Researcher: The target is C-factor from leotiomyceta: MRMALTVPGVLHTEKSPSQIDAEKALHSFRVNTLGPLLLLKHLAPFLPTRSSGPASHVSSSSDGCLPPHAVYAMMAARVGSISDNRLGGWYSYRASKAGVFQLAKTLDAYLQASSGERAMAVALHPGTVRTDFTRAFWDGGRREMLEPDDAAAKLLKVLCDLDVAEGRGRCWDWRGEEVVP

The starting nanobody is: QVQLVESGGGLVQAGGSLRLSCAASGRTDDIVAMGWFRQAPGKEREFVAAISAFVGSTYYADSVKGRFTISRDNAKNTVYLQMNSLKPEDTAVYYCAASVDPNIGIDRPDDYDYWGQGTQVTVSS

Here is the predicted structure of the unmutated complex.
């Protein structure tokens, strides 16, 4: 396996503590955090290890111009950054996405031992993408919104351009900039 | 869906003060943050200050920290920028901005969805 990208979550808005609903909060953690956690349990064994040997050259048939390393990417969000949390609000969403930052870091620590430079784990922040999830933001604003195809292309370019030593265990946005934890 | 109207700009001597206002109307319930940016001639629009719609916490660019204060009147959906100890380098068009996206930062123009028309601030030496 050369690339895995585990994909998107749900958002339930909470502007104050009184708006926290237990069922919606559980849904957020289940989809945004537990889902990626269980997927990495089942998919991580397919990542190349230090002992994979020349079999890693077989994967070069699909992308022969790149170094032969694998990338395990998990969809986070900027709201999951503790150091960037200046607005407050979104209690369960922020917490659930902060969990993904930890999943990427923790899996990468394991891959440093088991895979070395042959595999890394990262988190991604996709930006504001034109989807049903962001429908409320589609009109009237000046913010750049990404079409789904364009967002996917930008994220794939980021993944292909990341150096293992500098890129691993971190969260990266669609521009190739780090979202500091 | 959100309209922003700035007021309070003008000409002031160095060391003086001005207070800018920004009234928000329309779907203001969706606003998560409001902020001020400025653009000097020949320069890019730069962050000045922001305030959270949820907790009222405030953030400032280093160049204005200690001199400028952002505040909000919750009842009127209005934010203010109190500018004290003004310097000629504060001369710019000042823009009010509002964000409705929970998944953003606060200090880049790209973080904001709606913008006012701008108000000129000129600080004479």
């Amino acid at each position: 396996m050369r690339m895995a990208l585990t994909v998107p979550g749900v958002l339930h808005t909470e502007k104050s503590p009184s708006q926290i609903d237990a069922e919606k909060a559980l849904h957020s953690f289940r989809v945004n955090t537990l889902g990626p956690l269980l997927l990495l349990k089942h998919l991580a064994p397919f990542l190349p290890t230090r002992s994979s040997g020349p079999a890693s050259h077989v994967s070069s048939s699909s992308d022969g111009c790149l170094p032969p390393h694998a990338v395990y990417a998990m969809m986070a969000a900027r709201v999951g950054s503790i150091s960037d949390n200046r607005l407050g609000g979104w209690y369960s969403y922020r917490a659930s996405k902060a969990g993904v930052f930890q999943l990427a870091k923790t899996l990468d620590a394991y891959l440093q031992a088991s895979s070395g430079e042959r595999a890394m784990a990262v988190a991604l922040h996709p930006g504001t993408v034109r989807t049903d999830f962001t429908r409320a933001f589609w009109d009237g604003g000046r913010r750049e919104m990404l079409e789904p195809d364009d967002a996917a292309a930008k994220l794939l370019k980021v993944l292909c351009d990341l150096d293992v030593a500098e890129g691993r265990g971190r969260c990266w946005d669609w521009r190739g900039e780090e979202v500091v934890p | 869906q959100v309209q922003l109207v700035e007021s309070g700009g003008g000409l002031v001597q160095a060391g003086g003060s001005l207070r800018l206002s920004c009234a928000a109307s329309g779907r203001t319930d969706d606003i998560v943050a409001m902020g001020w940016f400025r653009q000097a001639p020949g320069k890019e629009r730069e962050f000045v200050a922001a305030i959270s719609a949820f907790v009222g916490s405030t953030y400032y660019a280093d160049s204005v920290k200690g001199r400028f204060t952002i505040s909000r009147d919750n009842a009127k959906n209005t934010v203010y920028l109190q500018m004290n100890s003004l310097k000629p380098e504060d001369t710019a068009v000042y823009y009010c901005a509002a964000s409705v996206d929970p998944n953003i930062g606060i200090d880049r123009p790209d973080d904001y969805d709606y913008w006012g028309q701008g108000t000129q601030v000129t600080v004479s030496s």

Modeller: All structures and binding outcomes here are computed predictions, not measurements.

Researcher: Numbering sequentially along each chain, what does S99W do in the binder's CDR3?

Modeller: Ser99 has no consistent target contact, and the candidate underperforms in silico. Tryptophan reaches target Leu87, but binder Ser57 and Asp107 lose their hydrogen bond and salt bridge to target Arg86. The added bulk may unsettle those neighbouring contacts.

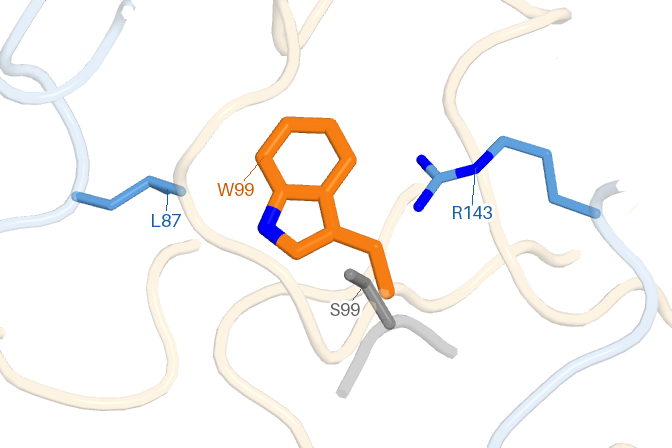
S99W near target Leu87 and Arg143, with the old side chain gray, the new one orange and target residues blue. These views use one predicted model apiece and draw its polar contacts as dashes; the text counts only contacts that most of the models share.

Researcher: What about R108P, also in CDR3?

Modeller: Arg108 forms a salt bridge with target Glu177 but sits near the positive target Arg175. Computed binding is essentially unchanged. Proline makes no lasting contact, so losing the attraction and the repulsion may cancel out. The starting design remains the baseline.

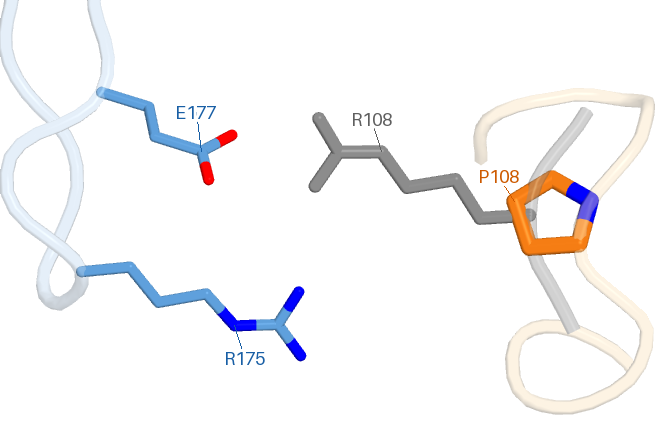
R108P with target Arg175 and Glu177.

Researcher: And R108Y?

Modeller: Replacing that same arginine beside target Arg175 and Glu177, this candidate outperforms in silico and becomes the baseline. Tyrosine lies against Arg175 and hydrogen-bonds to Glu177, while binder Asp111 gains a salt bridge to Arg175. A neutral ring with a hydroxyl probably suits both target residues without charge repulsion.

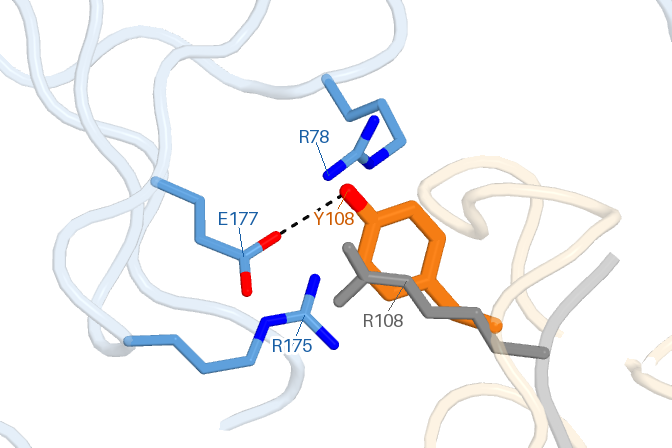
R108Y with target Arg78, Arg175 and Glu177.

Researcher: How does D101F fare in CDR3?

Modeller: Asp101 hydrogen-bonds to target Thr128 and forms a salt bridge with target Arg143. Computed binding goes down. Phenylalanine touches target Thr128, Thr134, Phe137 and Met145, but this packing apparently cannot replace the polar bonds.

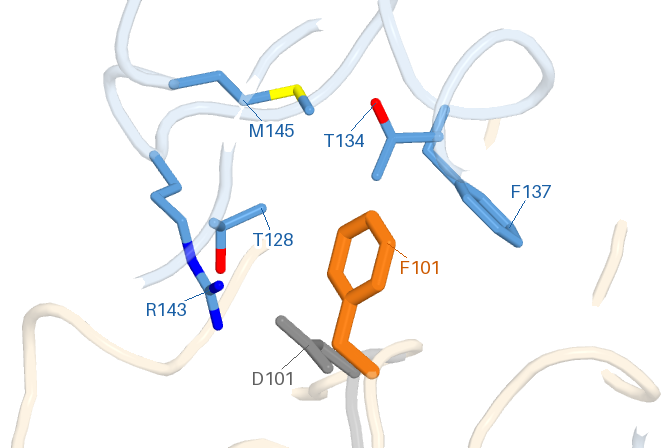
D101F with target Thr128, Thr134, Phe137, Arg143 and Met145.

Researcher: What happens with I104T in the same loop?

Modeller: Ile104 rests against target Leu87. With threonine, computed binding goes up, and the substitution joins R108Y in the baseline. Thr104 hydrogen-bonds to target Arg143, suggesting that a small polar side chain suits this charged neighbourhood.

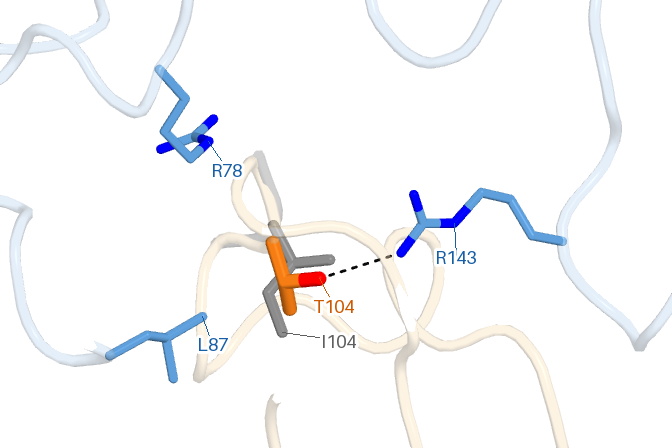
I104T with target Arg78, Leu87 and Arg143.

Researcher: And V32I, over in CDR1?

Modeller: Val32 contacts target Trp90. The candidate is about level in silico and is not kept. Isoleucine touches both Trp90 and target Leu87, so the extra methyl group seems to fit without adding much.

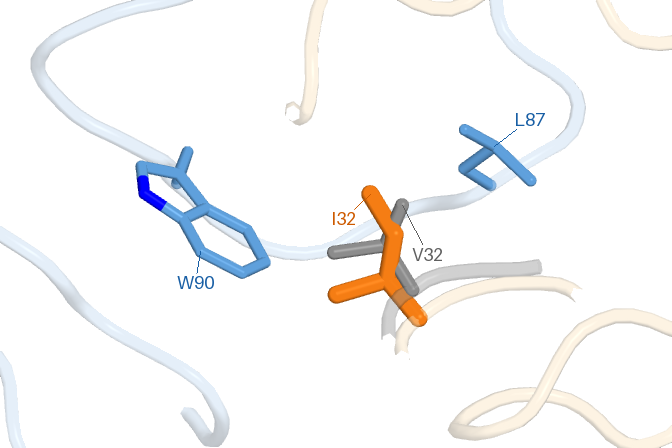
V32I with target Leu87 and Trp90.

Researcher: What does P102W do in CDR3?

Modeller: Pro102 nestles against target Val79 and Trp90. Computed binding goes down sharply. The nanobody can no longer be placed reliably, so its new contacts are unknown. Tryptophan is plausibly too large for the space, and the loop also loses proline's backbone constraint.

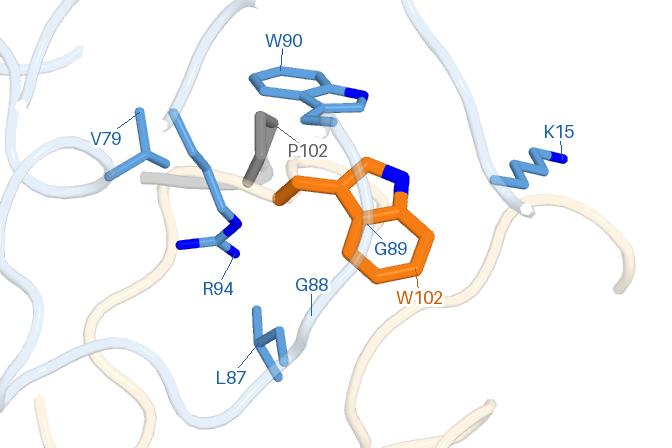
P102W with target residues including Val79, Leu87 and Trp90.

Researcher: How about D29N in CDR1?

Modeller: Asp29 hydrogen-bonds through its backbone to target Lys15. Computed binding holds steady, and the baseline stays. Asparagine keeps that bond, which needs no side-chain charge. Binder Ser99 and Thr104 lose hydrogen bonds to target Arg143, which casts doubt on how much those bonds contribute.

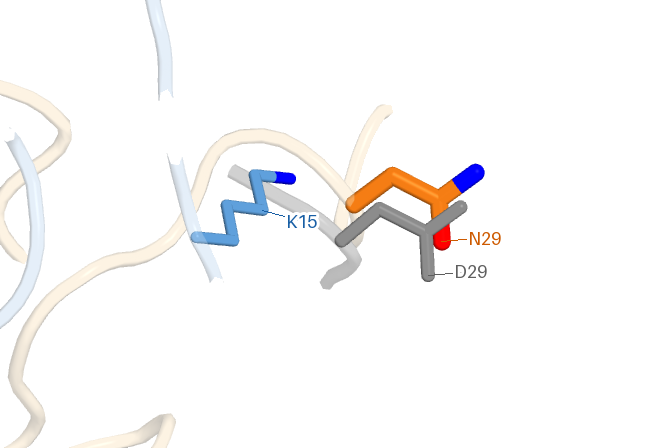
D29N with target Lys15.

Researcher: Back in CDR3, what about N103R?

Modeller: Asn103 hydrogen-bonds to target Tyr93 and the backbone of target Arg78 and Val79, and also lies against target His125. The candidate underperforms by a wide margin in silico. No dependable arrangement of the complex emerges. A long, positive side chain probably fits poorly in this closely bonded site beside Arg78.

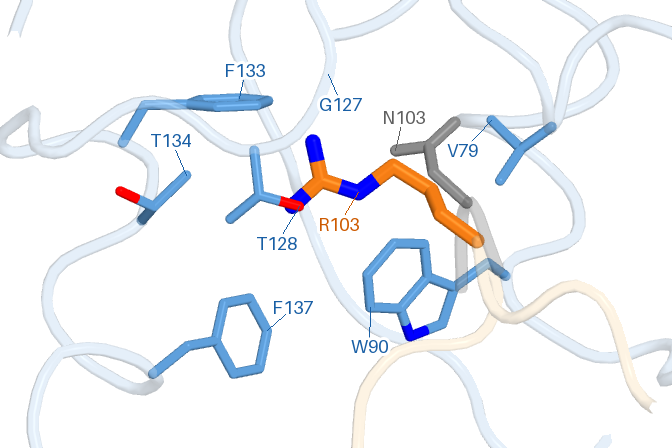
N103R with target residues including Val79, Trp90, Thr128 and Phe137.

Researcher: And N103E?

Modeller: Starting from the same asparagine contacts with target Arg78, Val79, Tyr93 and His125, computed binding goes down. Glutamate retains the hydrogen bonds, though its packing against Arg78 is gone and binder Pro102 loses touch with Val79. Its extra length or charge may disturb a fit that suits asparagine.

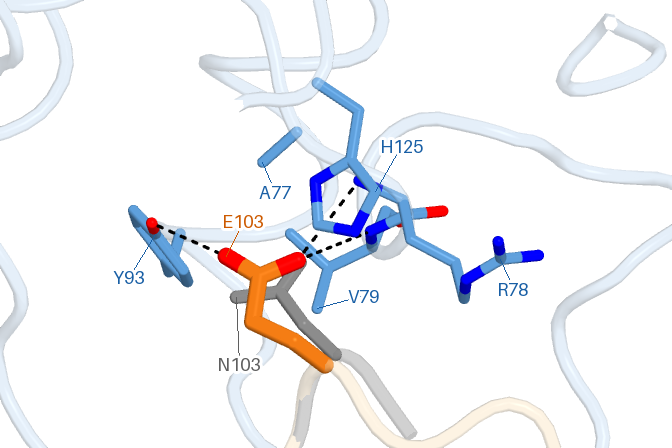
N103E with target Ala77, Arg78, Val79, Tyr93 and His125.

Researcher: What does T104Q do next door?

Modeller: In the baseline, Thr104 hydrogen-bonds to target Arg143. Glutamine underperforms heavily in silico. It bonds to target Thr128 instead, and contacts shift elsewhere: binder Val32 leaves target Trp90, while binder Phe54 gains target Leu87, Gly88 and Gly89. The longer side chain may reseat the loops, so polarity alone seems insufficient here.

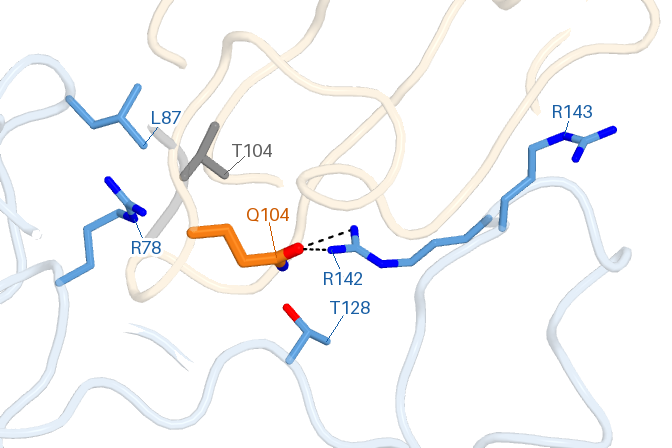
T104Q with target residues including Thr128 and Arg143.

Researcher: How does V55L fare in CDR2?

Modeller: Val55 only grazes target Arg86, Leu87 and Gly88. There is no clear change in computed binding, so valine stays. Leucine settles against Leu87, but binder Ser52 loses its hydrogen bond to that residue's backbone, perhaps an even trade.

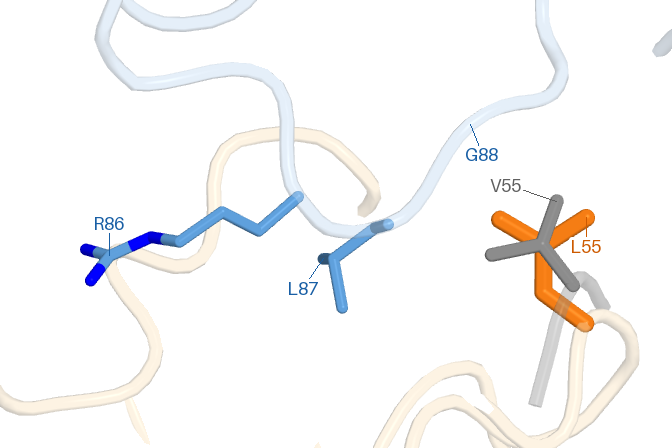
V55L with target Arg86, Leu87 and Gly88.

Researcher: What about Y108R, restoring the original CDR3 residue?

Modeller: Tyr108 hydrogen-bonds to target Glu177, and the reversal underperforms in silico. Arginine regains the salt bridge to Glu177 but again brings positive charge beside target Arg175. Binder Asn103 also loses its hydrogen bonds to target Arg78. This supports the inference that a positive charge is awkward here.

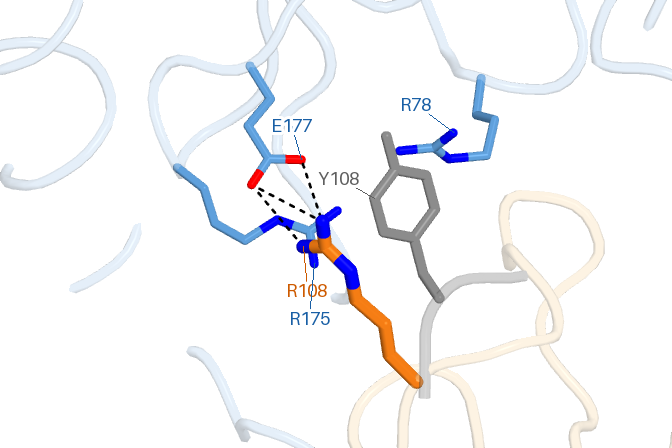
Y108R with target Arg78, Arg175 and Glu177.

Researcher: And G105F in that loop?

Modeller: Gly105 makes only faint contact with target Arg78 and Asp84. Computed binding goes down steeply. Phenylalanine presses against both, but binder Asn103 loses its bond to target Tyr93, and binder Asp111 its salt bridge to target Arg175. The loop may need glycine's small size or backbone freedom.

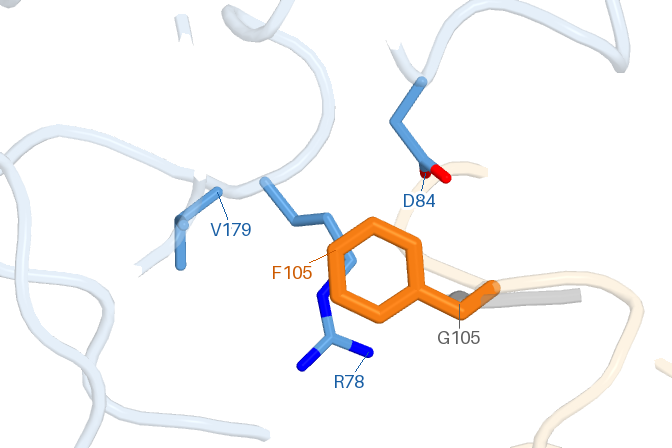
G105F with target Arg78, Asp84 and Val179.

Researcher: What happens with P102V?

Modeller: Pro102 in CDR3 sits against target Val79 and Trp90. This candidate underperforms the baseline in silico. Valine keeps both contacts and adds target Tyr93, but binder Asn103 loses its hydrogen bond to that tyrosine. Proline's compact ring may help hold its neighbour in position.

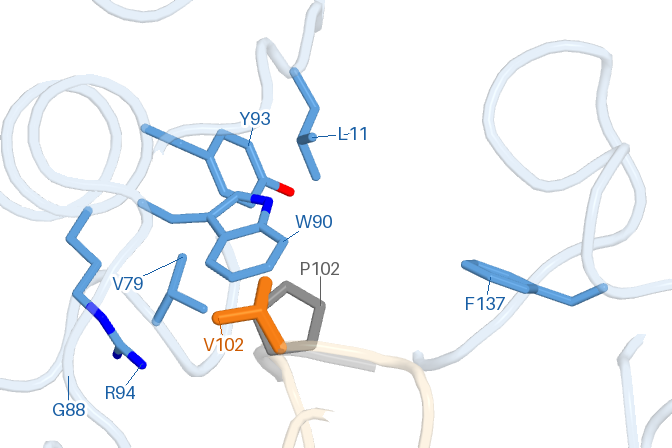
P102V with target residues including Val79, Trp90 and Tyr93.

Researcher: How about F54I in CDR2?

Modeller: Phe54 leans on target Lys15 and Trp90. Computed binding goes up, making this the new baseline. Isoleucine keeps both contacts, and binder Ser57 regains a hydrogen bond to the backbone of target Arg86. The smaller hydrophobic side chain may let CDR2 sit more comfortably.

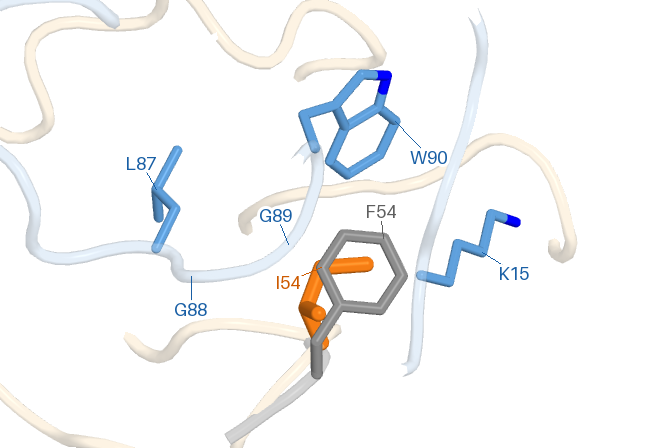
F54I with target Lys15, Leu87, Gly88, Gly89 and Trp90.

Researcher: What does R27Y do in CDR1?

Modeller: Arg27 has no stable partner on the target. The candidate roughly matches the baseline in silico and is not carried forward. Tyrosine finds no partner either, so the position probably lies outside the working interface.

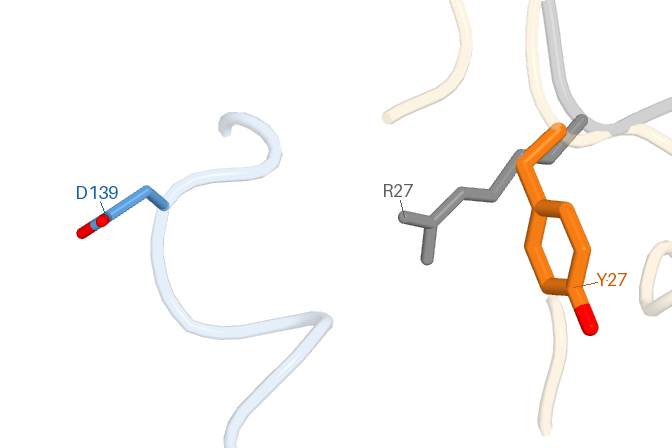
R27Y with target Asp139.

Researcher: And Y108K in CDR3?

Modeller: Tyr108 now lies against target Arg78 and Arg175 and hydrogen-bonds to target Glu177. With lysine, computed binding goes down. It merely brushes Glu177, and binder Asn103 loses its contacts with Arg78. As with arginine, a flexible positive side chain seems a poor replacement for the ring.

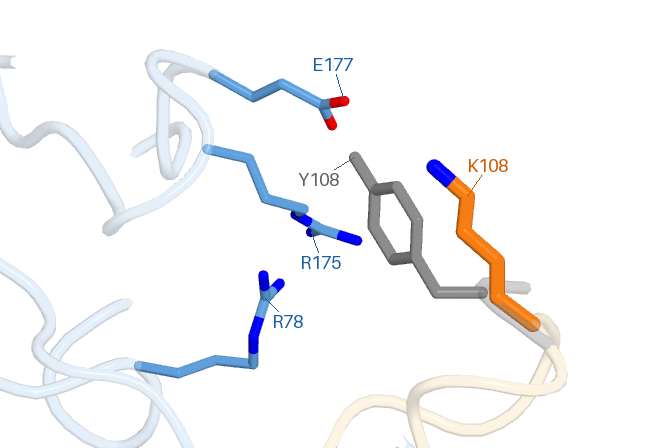
Y108K with target Arg78, Arg175 and Glu177.

Researcher: Which design comes out best overall?

Modeller: The one carrying F54I/I104T/R108Y, which far outperforms the starting nanobody in silico and has a confidently predicted interface: QVQLVESGGGLVQAGGSLRLSCAASGRTDDIVAMGWFRQAPGKEREFVAAISAIVGSTYYADSVKGRFTISRDNAKNTVYLQMNSLKPEDTAVYYCAASVDPNTGIDYPDDYDYWGQGTQVTVSS

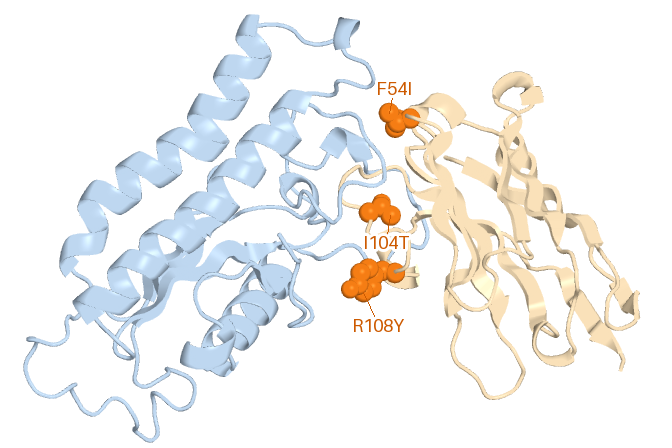
The whole final complex, with the target pale blue, the binder pale orange and the F54I/I104T/R108Y side chains as orange spheres.

Researcher: So what does this target want from a binder?

Modeller: The predictions favor a closely fitted CDR3. Binder Asp101 supplies an acidic partner for target Thr128 and Arg143, and Pro102 a compact ring against target Val79 and Trp90. Binder Asn103 offers a short, neutral amide for hydrogen bonding around target Arg78, Val79 and Tyr93. Small residues are preferred just beyond it, with threonine at 104 and glycine at 105. Thr104's hydrogen bond is absent from the final model, however, so contacts do not fully explain its advantage.

Around the target's arginines, the models favor neutral or acidic partners. Binder Tyr108 meets target Arg78, Arg175 and Glu177, while binder Asp107, Asp111 and Asp113 form salt bridges, though those aspartates are untested by substitution. The target's Leu87 and Trp90 patch takes moderately sized hydrophobic residues, namely binder Val32, Ile54 and Ile106. Beside it, binder Ser52, Ser57 and Tyr59 hydrogen-bond to the target backbone.

The predictions argue against bulky aromatics at binder positions 99, 101, 102 and 105, longer side chains at 103 and 104, and positive charge at 108. The substitutions at 27, 29, 32 and 55 make little difference. Extra packing tends not to raise computed binding when it costs existing hydrogen bonds or salt bridges.